# Fitting a minibinder to magnesium-dependent phosphatase 1-like

This site on magnesium-dependent phosphatase 1-like, from Protostomia, poses a mixed chemical problem. A binder must satisfy the backbone hydrogen bonds of strand edges, cover hydrophobic side chains and accommodate a nearby cluster of acids.

Target sequence: FDSSDGKVFDRSGHKIKFYPDVPKILERLTNEGIPMGVASRTACPPYARQLLKMLDWEKYFSYQEIYPGSKLTHFERFQEKSGIPYSQMLFFDDEHRNIYEISKLGVTSIFVSKGLTKKALEEGFQQFEREHS

Starting minibinder, 94 residues: SPRPRYTVIDMPFPGEEDFMPPEEREKRALLKEALIPAKAREERLLARVKEAKAAGLSAEEADRRIEEVLAAYQAEKEAAKRRIEEEVRRRRGQ

This is the structural model for those sequences.
């Protein structure tokens, strides 16, 4: 598959959509040496894993936590597996409940209404700096 | 400058539903449409709490109001899920 310009297609022949800034953001974080995780509360984990595979994005994520339930569980697993404290994590999510709950762990948490954009990433780094200055 | 040692991003991305069976995709689309007003109300109410906090509302009272707003949205979402499940079941002639 060629995922440039969003030309990945599902089994029905429909183009797979993704947030346009994400490929460059994944490359940037990789080049800066910041490991990444993906968290999903999907009721259909196999579909989410298939999407990552078809987009060729599996290689970017050191840990994938993809299953229903509170993201508190997802983050407990990220900390357990990575050994990285919550205060050293940055999180982007499009649901206010998740931002509220995860920020109480001490994770710098950024609400994104239109997905992970370059602007949102910059705001996340700026907020992380403010919380640790 | 401090910088994070780990970054976590949310799924689903747009496009995840394209891999779902037709019935599940229909239910998700119906739910998304049904929740448009509730999601807009959640956003407005959270913005009002943020404004009140900037104007001097205590952190404890802000948290309590945030919890109420989030709980109300979740309750409306669960109710919409039940209605959609019932509607889809009726279409199948049950």
């Amino acid at each position: 598959f060629d995922s440039s310009d969003g030309k990945v297609f599902d089994r029905s022949g429909h183009k797979i959509k993704f947030y346009p800034d994400v490929p460059k953001i994944l490359e940037r974080l990789t080049n800066e040496g910041i490991p990444m995780g993906v968290a999903s509360r999907t009721a259909c984990p196999p579909y989410a894993r298939q999407l990552l595979k078809m987009l060729d994005w599996e290689k970017y994520f050191s840990y994938q936590e993809i299953y229903p339930g509170s993201k508190l569980t997802h983050f407990e697993r990220f900390q357990e597996k990575s050994g990285i404290p919550y205060s050293q994590m940055l999180f982007f999510d499009d649901e206010h409940r998740n931002i509220y709950e995860i920020s109480k762990l001490g994770v710098t948490s950024i609400f994104v209404s239109k997905g992970l954009t370059k602007k949102a990433l910059e705001e996340g780094f700026q907020q992380f700096e403010r919380e640790h200055s | 400058s401090p910088r994070p040692r780990y970054t976590v991003i949310d799924m689903p991305f747009p496009g995840e539903e394209d891999f779902m069976p037709p019935e599940e995709r229909e239910k998700r689309a119906l739910l998304k449409e049904a929740l448009i007003p509730a999601k807009a109300r959640e956003e407005r109410l959270l913005a009002r709490v943020k404004e009140a906090k900037a104007a001097g509302l205590s952190a404890e009272e802000a948290d309590r109001r945030i919890e109420e707003v989030l709980a109300a949205y979740q309750a409306e979402k669960e109710a919409a899920k039940r209605r959609i499940e019932e509607e889809v079941r009726r279409r199948r002639g049950q």

The binder lays a strand between target strands, follows it with a loop and a short helix, and rests two later helices against a target helix. All structures, and all verdicts on whether an edit strengthens, weakens or maintains binding, are computed rather than measured. Each trial edits the reference, the best design so far. Target residues are always labelled as such; all others are the binder's.

## 1. P2K+D10E

Loop residue P2 touches target F128 and H132. Strand residue D10 forms a salt bridge with target K71, close to the target acids D93 and D94. The pair scores level with the reference. K2 retains only target H132, while E10 keeps both the bridge and the acidic neighbours, probably leaving the charge balance unchanged.

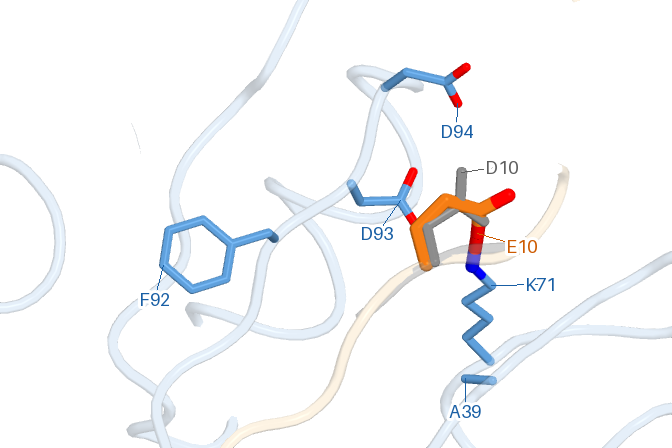
D10E near target K71, D93 and D94, with the old side chain gray, the new one orange and target residues blue. Each close-up shows one of several predicted models, with close polar atoms joined by dashes; some don't hold up in repeat predictions, and the text doesn't count them.

## 2. E43Q

E43, in the second helix, hydrogen-bonds to target H96. Predicted binding holds steady. Q43 only grazes target H96 and F111, suggesting that the charge and hydrogen bond are dispensable.

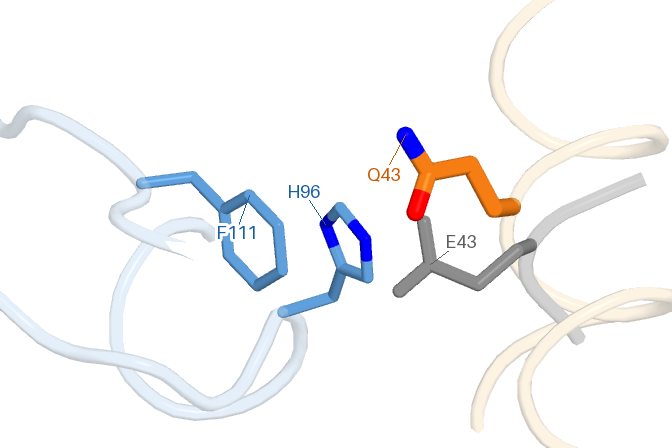
E43Q beside target H96 and F111.

## 3. M11L

M11, just past the strand, nestles among target V38, S40, A48 and L52. The edit is expected to make little difference. L11 loses backbone bonds to target A39 and S40 but contacts target V38, W57 and F61, so alternative hydrophobic packing may compensate.

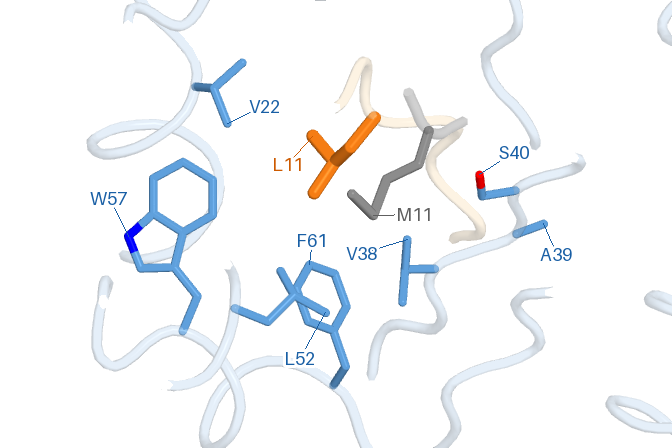
M11L among target V38, L52, W57 and F61.

## 4. E43L

Leucine replaces the glutamate bonded to target H96. The design scores below the reference. L43 hardly reaches that histidine, and E42 loses contact with it. Glutamine gives up the same bond harmlessly, so the cost may lie in losing polarity here.

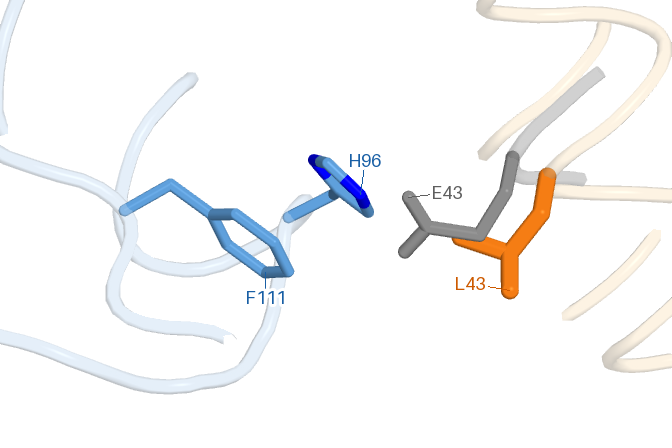
E43L beside target H96 and F111.

## 5. E42Q

Neighbouring E42 also leans against target H96. The result is a tie. Q42 preserves the contact, which apparently needs no negative charge.

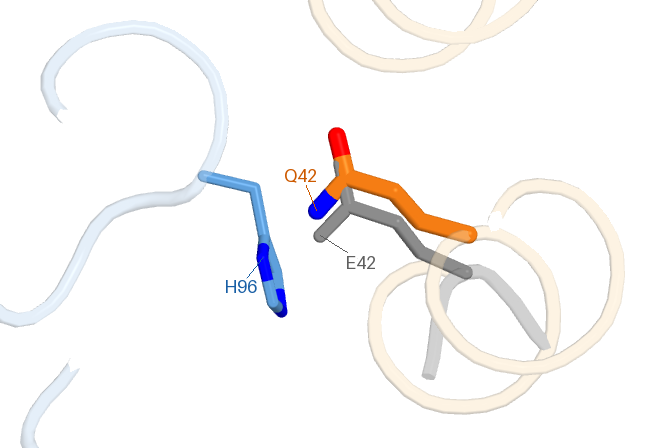
E42Q next to target H96.

## 6. F13E

F13, in the loop after the strand, lies against target L51 and W57. The variant is predicted to bind more tightly and becomes the reference. E13 surrenders those contacts and approaches the like-charged target D94, which hardly explains a gain. However, G15 gains a backbone hydrogen bond with target K17, and E16 meets target Y47 and A48. The benefit may come from better seating of the short helix.

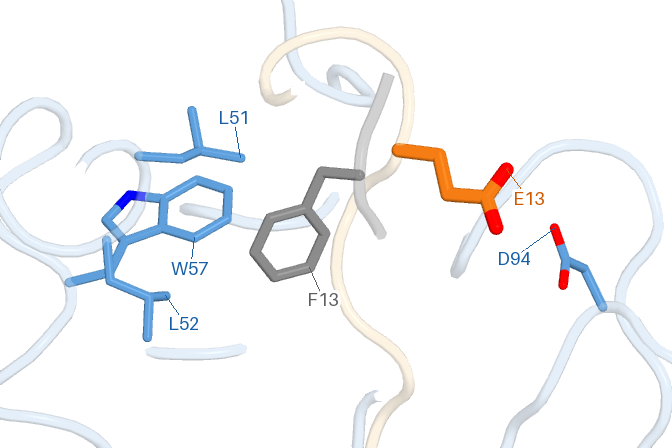
F13E with target L51, W57 and D94.

## 7. P14I+G15D

In the short helix, P14 touches target K17 and Y19, and G15 bonds to the backbone of target K17. Together the edits are expected to hurt. I14 shifts to target L51, L55 and W57, and D15 loses the bond. Proline and glycine may support a particular backbone shape, though their roles are not separated.

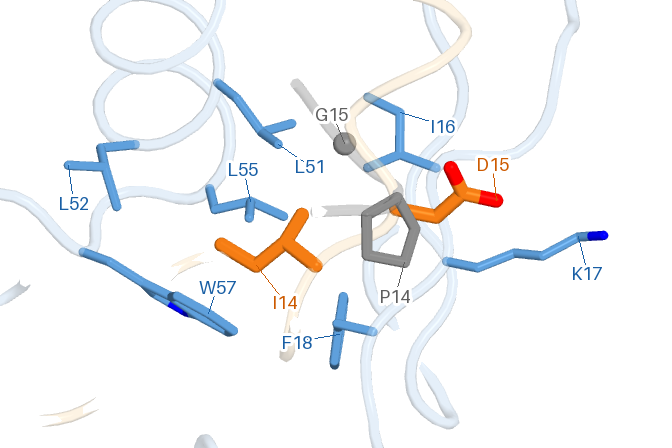
P14I+G15D near target K17, L51 and W57, with the old binder overlaid on the new pose.

## 8. D10N

D10 pairs with target K71 beside the acidic cluster. Its neutral counterpart scores about the same. N10 hydrogen-bonds to target K71 and D94, so relief from repulsion plausibly offsets the lost salt bridge.

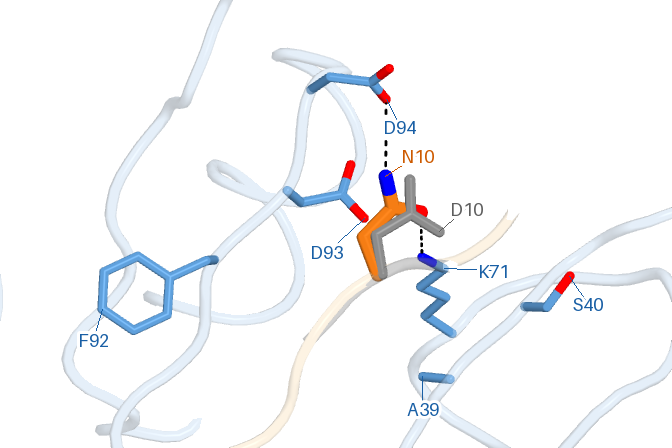
D10N among target K71, D93 and D94.

## 9. V8A+M20F

Strand residue V8 contacts target F75, F78 and F91, while loop residue M20 touches target Y47. Predicted binding weakens. F20 keeps its partner, but A8 loses target F91, and Y6 loses hydrogen bonds to target M36 and G37. An underfilled aromatic pocket is a plausible cause, although neither edit is tested alone.

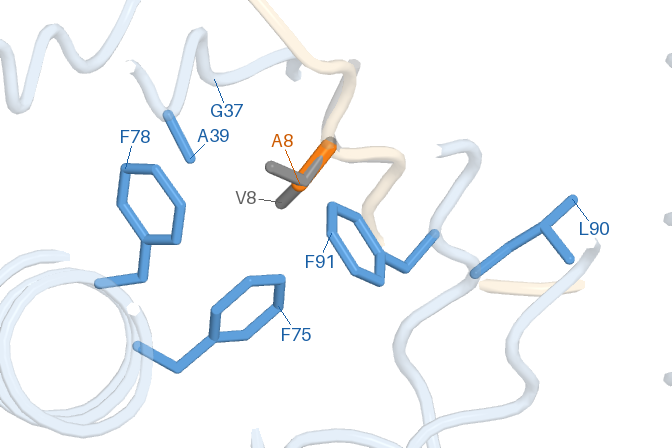
V8A beside target F75, F78 and F91.

## 10. S1G

The terminal S1 rests against target E129. Removing its side chain leaves the prediction essentially unchanged. G1 makes only glancing contact, suggesting that this serine contributes little.

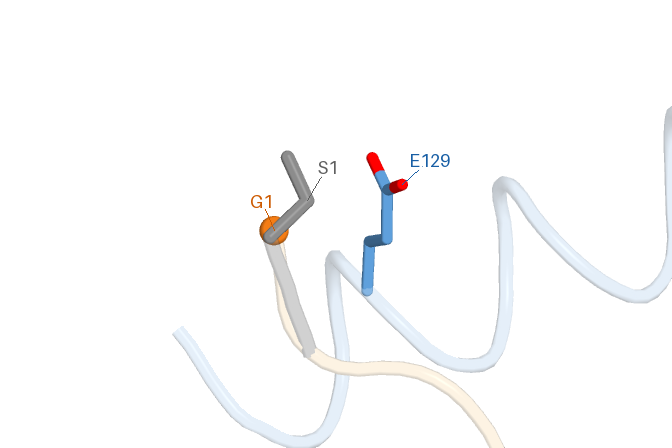
S1G near target E129.

## 11. K77L

In the reference, K77 of the third helix forms a salt bridge with target E95. The variant scores far below it. L77 has no stable partner, and distant P14 and G15 lose their hold on target K17. The charge pair may help position the whole binder.

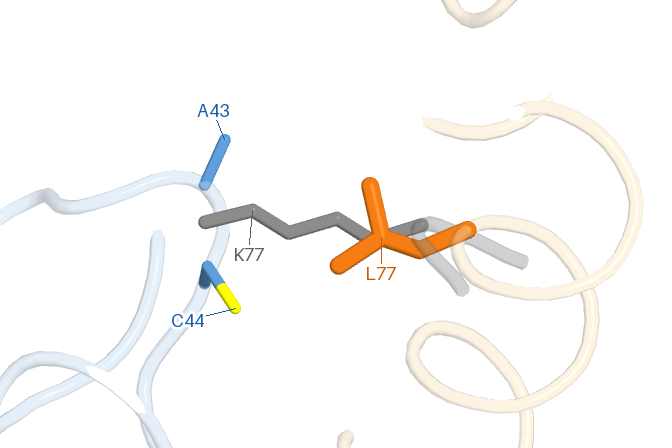
K77L with target A43 and C44, the old binder superimposed on the new pose.

## 12. E16M

E16, in the short helix, hydrogen-bonds to target T42 and touches target Y47 and A48. The edit is expected neither to help nor to hurt. M16 loses the bond but keeps the packing and adds target L51, apparently an even trade.

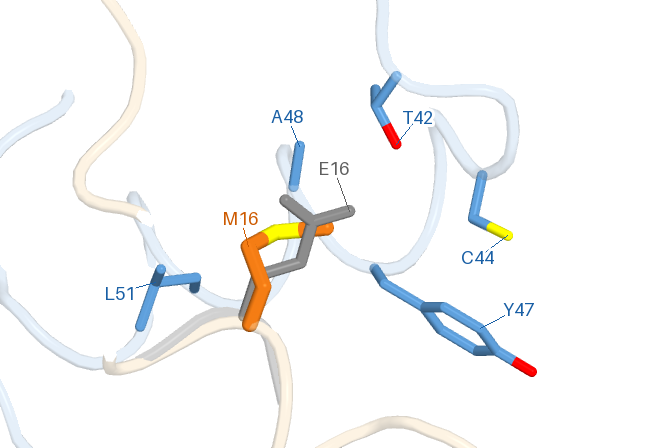
E16M among target T42, Y47, A48 and L51.

## 13. E16D

This edit shortens the same glutamate, which reaches target T42, Y47 and A48. The design is predicted to bind more weakly. D16 makes no lasting contact, and P14 slips from target K17 and Y19. Given the methionine result, reach seems more important here than charge.

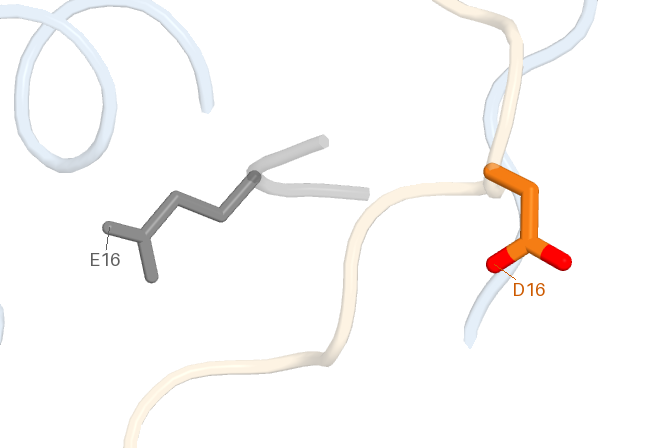
E16D, with the old binder overlaid on the new pose.

## 14. P12N+F19L

Loop residue P12 touches target W57, while F19 in the short helix contacts target I16, Y47, Q50, L51 and M54. The pair scores above the reference and is carried forward alongside F13E. N12 hydrogen-bonds to target D94, and L19 keeps every partner except target Y47. A neutral donor beside the acids, an easier fit for leucine, or both could be responsible.

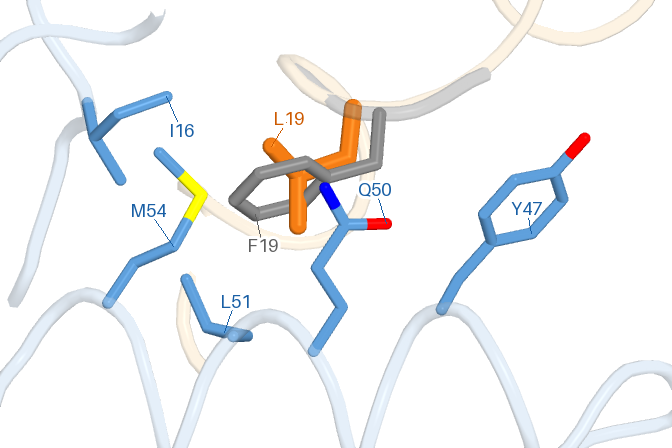
F19L among target I16, Y47, Q50, L51 and M54.

## 15. L19W

L19 sits against target I16, Q50, L51 and M54. Tryptophan is expected to hurt greatly. W19 instead contacts target A48, L51 and L52, while E13 loses target F18, Y19 and W57. The bulky ring probably forces this segment out of position.

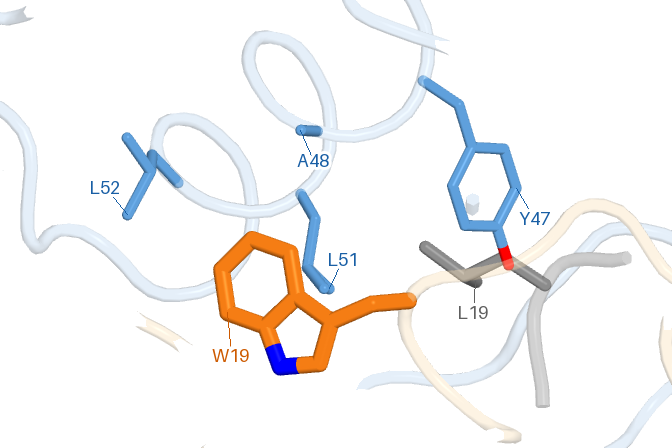
L19W near target A48, L51 and L52, with the old binder laid over the new pose.

## 16. R3V+L70W

Loop residue R3 forms a salt bridge with target E32, and L70 in the third helix contacts target H96, R97 and Y100. Predicted binding is much weaker. V3 loses the bridge, while W70, E42 and L46 all lose target H96. Lost charge pairing and crowding of the helices could each contribute.

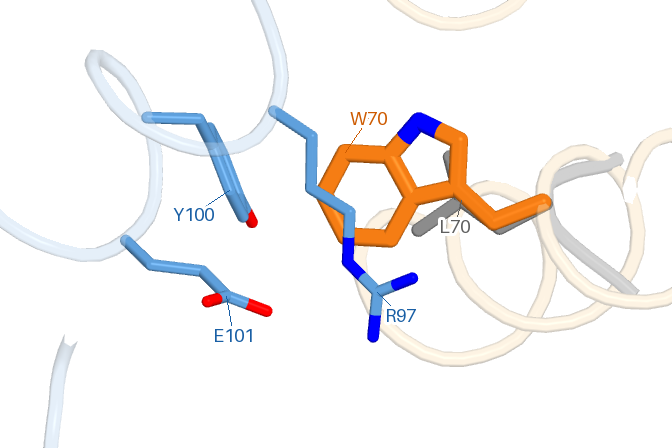
L70W beside target R97, Y100 and E101, with the old binder superimposed on the new pose.

## 17. P4M+M11W

P4, before the strand, touches target L90, F125 and F128; M11 now touches target V38, L51 and L52. The combination scores below the reference. Both larger residues add partners, including target I34 for M4 and target W57 for W11, but S1 and R3 lose their polar links to target E129 and E32. Bulk at either position may displace the N-terminus.

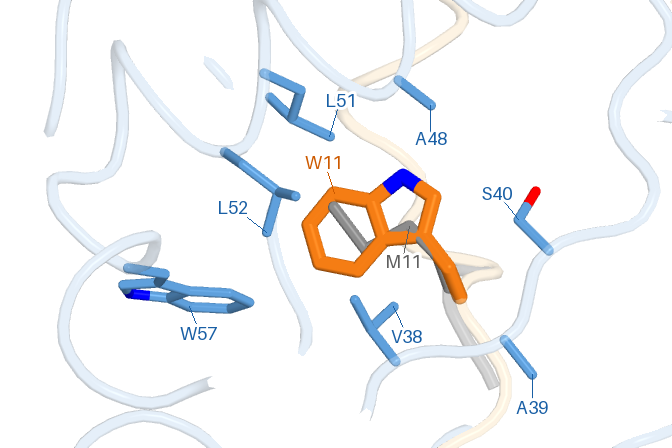
M11W among target V38, L51, L52 and W57.

## 18. T7V

Strand residue T7 contacts target L29 and F92, with backbone bonds to target P35 and G37. The prediction hardly moves. Similarly shaped V7 keeps all of these and adds target L90, so the hydroxyl appears unnecessary.

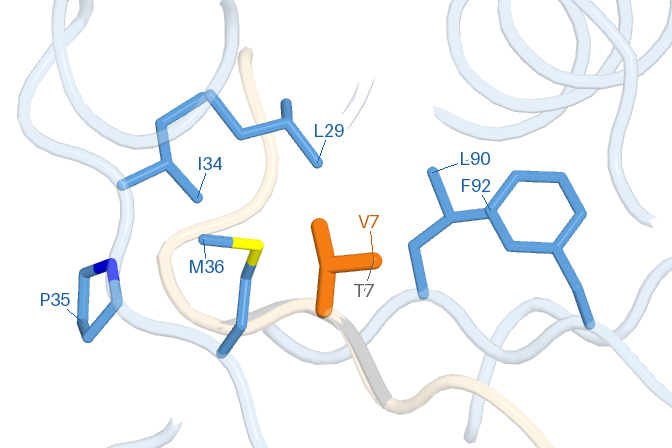
T7V beside target L29, L90 and F92.

## 19. E13F

E13 now lies against target F18, Y19 and W57 and hydrogen-bonds to the backbone of target Y19. Restoring phenylalanine is expected to hurt. F13 returns to target L51 and W57 without that bond, and Y6 loses hydrogen bonds too. As in trial 6, glutamate seems to seat the surrounding chain better.

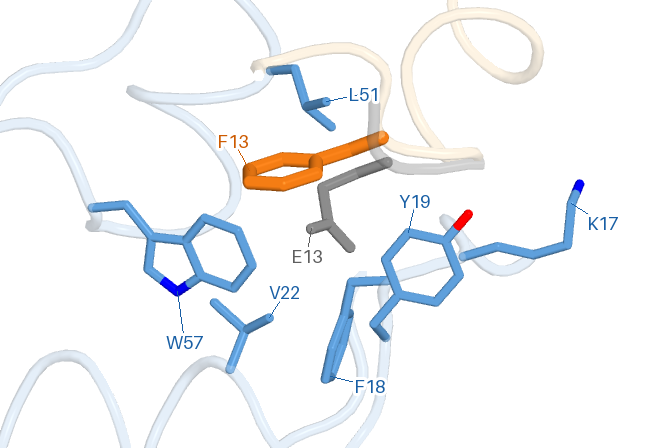
E13F among target F18, Y19, L51 and W57.

## What this target wants

The best design comes from trial 14, carries P12N+F13E+F19L and scores far above the start.

Final sequence: SPRPRYTVIDMNEPGEEDLMPPEEREKRALLKEALIPAKAREERLLARVKEAKAAGLSAEEADRRIEEVLAAYQAEKEAAKRRIEEEVRRRRGQ

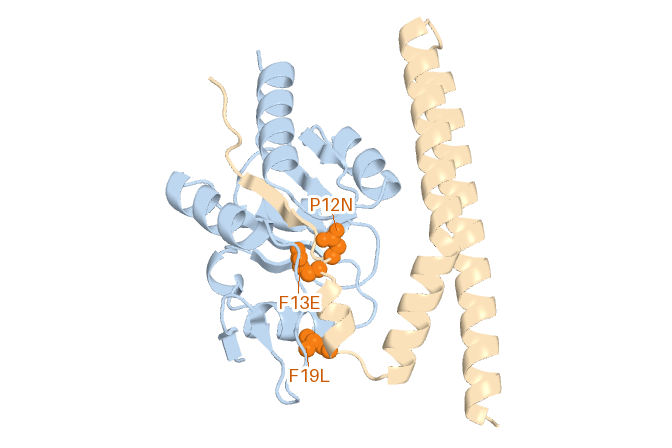
The final complex, with the target pale blue, the binder pale orange and side chains changed from the start as orange spheres.

The confidently modelled interface centres on strand residues 6–10, whose backbone pairs with target strands on both sides. The predictions favor keeping this arrangement, with Y6 and V8 against the target's aromatic residues. Position 7 accepts threonine or valine, position 10 an acid or asparagine, and position 11 methionine or leucine.

Beyond the strand, they favor glutamate over phenylalanine at 13, the P14–G15 pair, a long side chain at 16, and N12 together with L19. On the later helices, they favor a polar residue at 43 and K77 opposite target E95.

The predictions argue against tryptophan at 19, aspartate at 16, and leucine at 43 or 77. V8A+M20F, R3V+L70W and P4M+M11W are disfavored as pairs, with the individual causes unresolved. Overall, they favor side chains that fit the available space and preserve their neighbours' polar contacts over those that simply add hydrophobic bulk.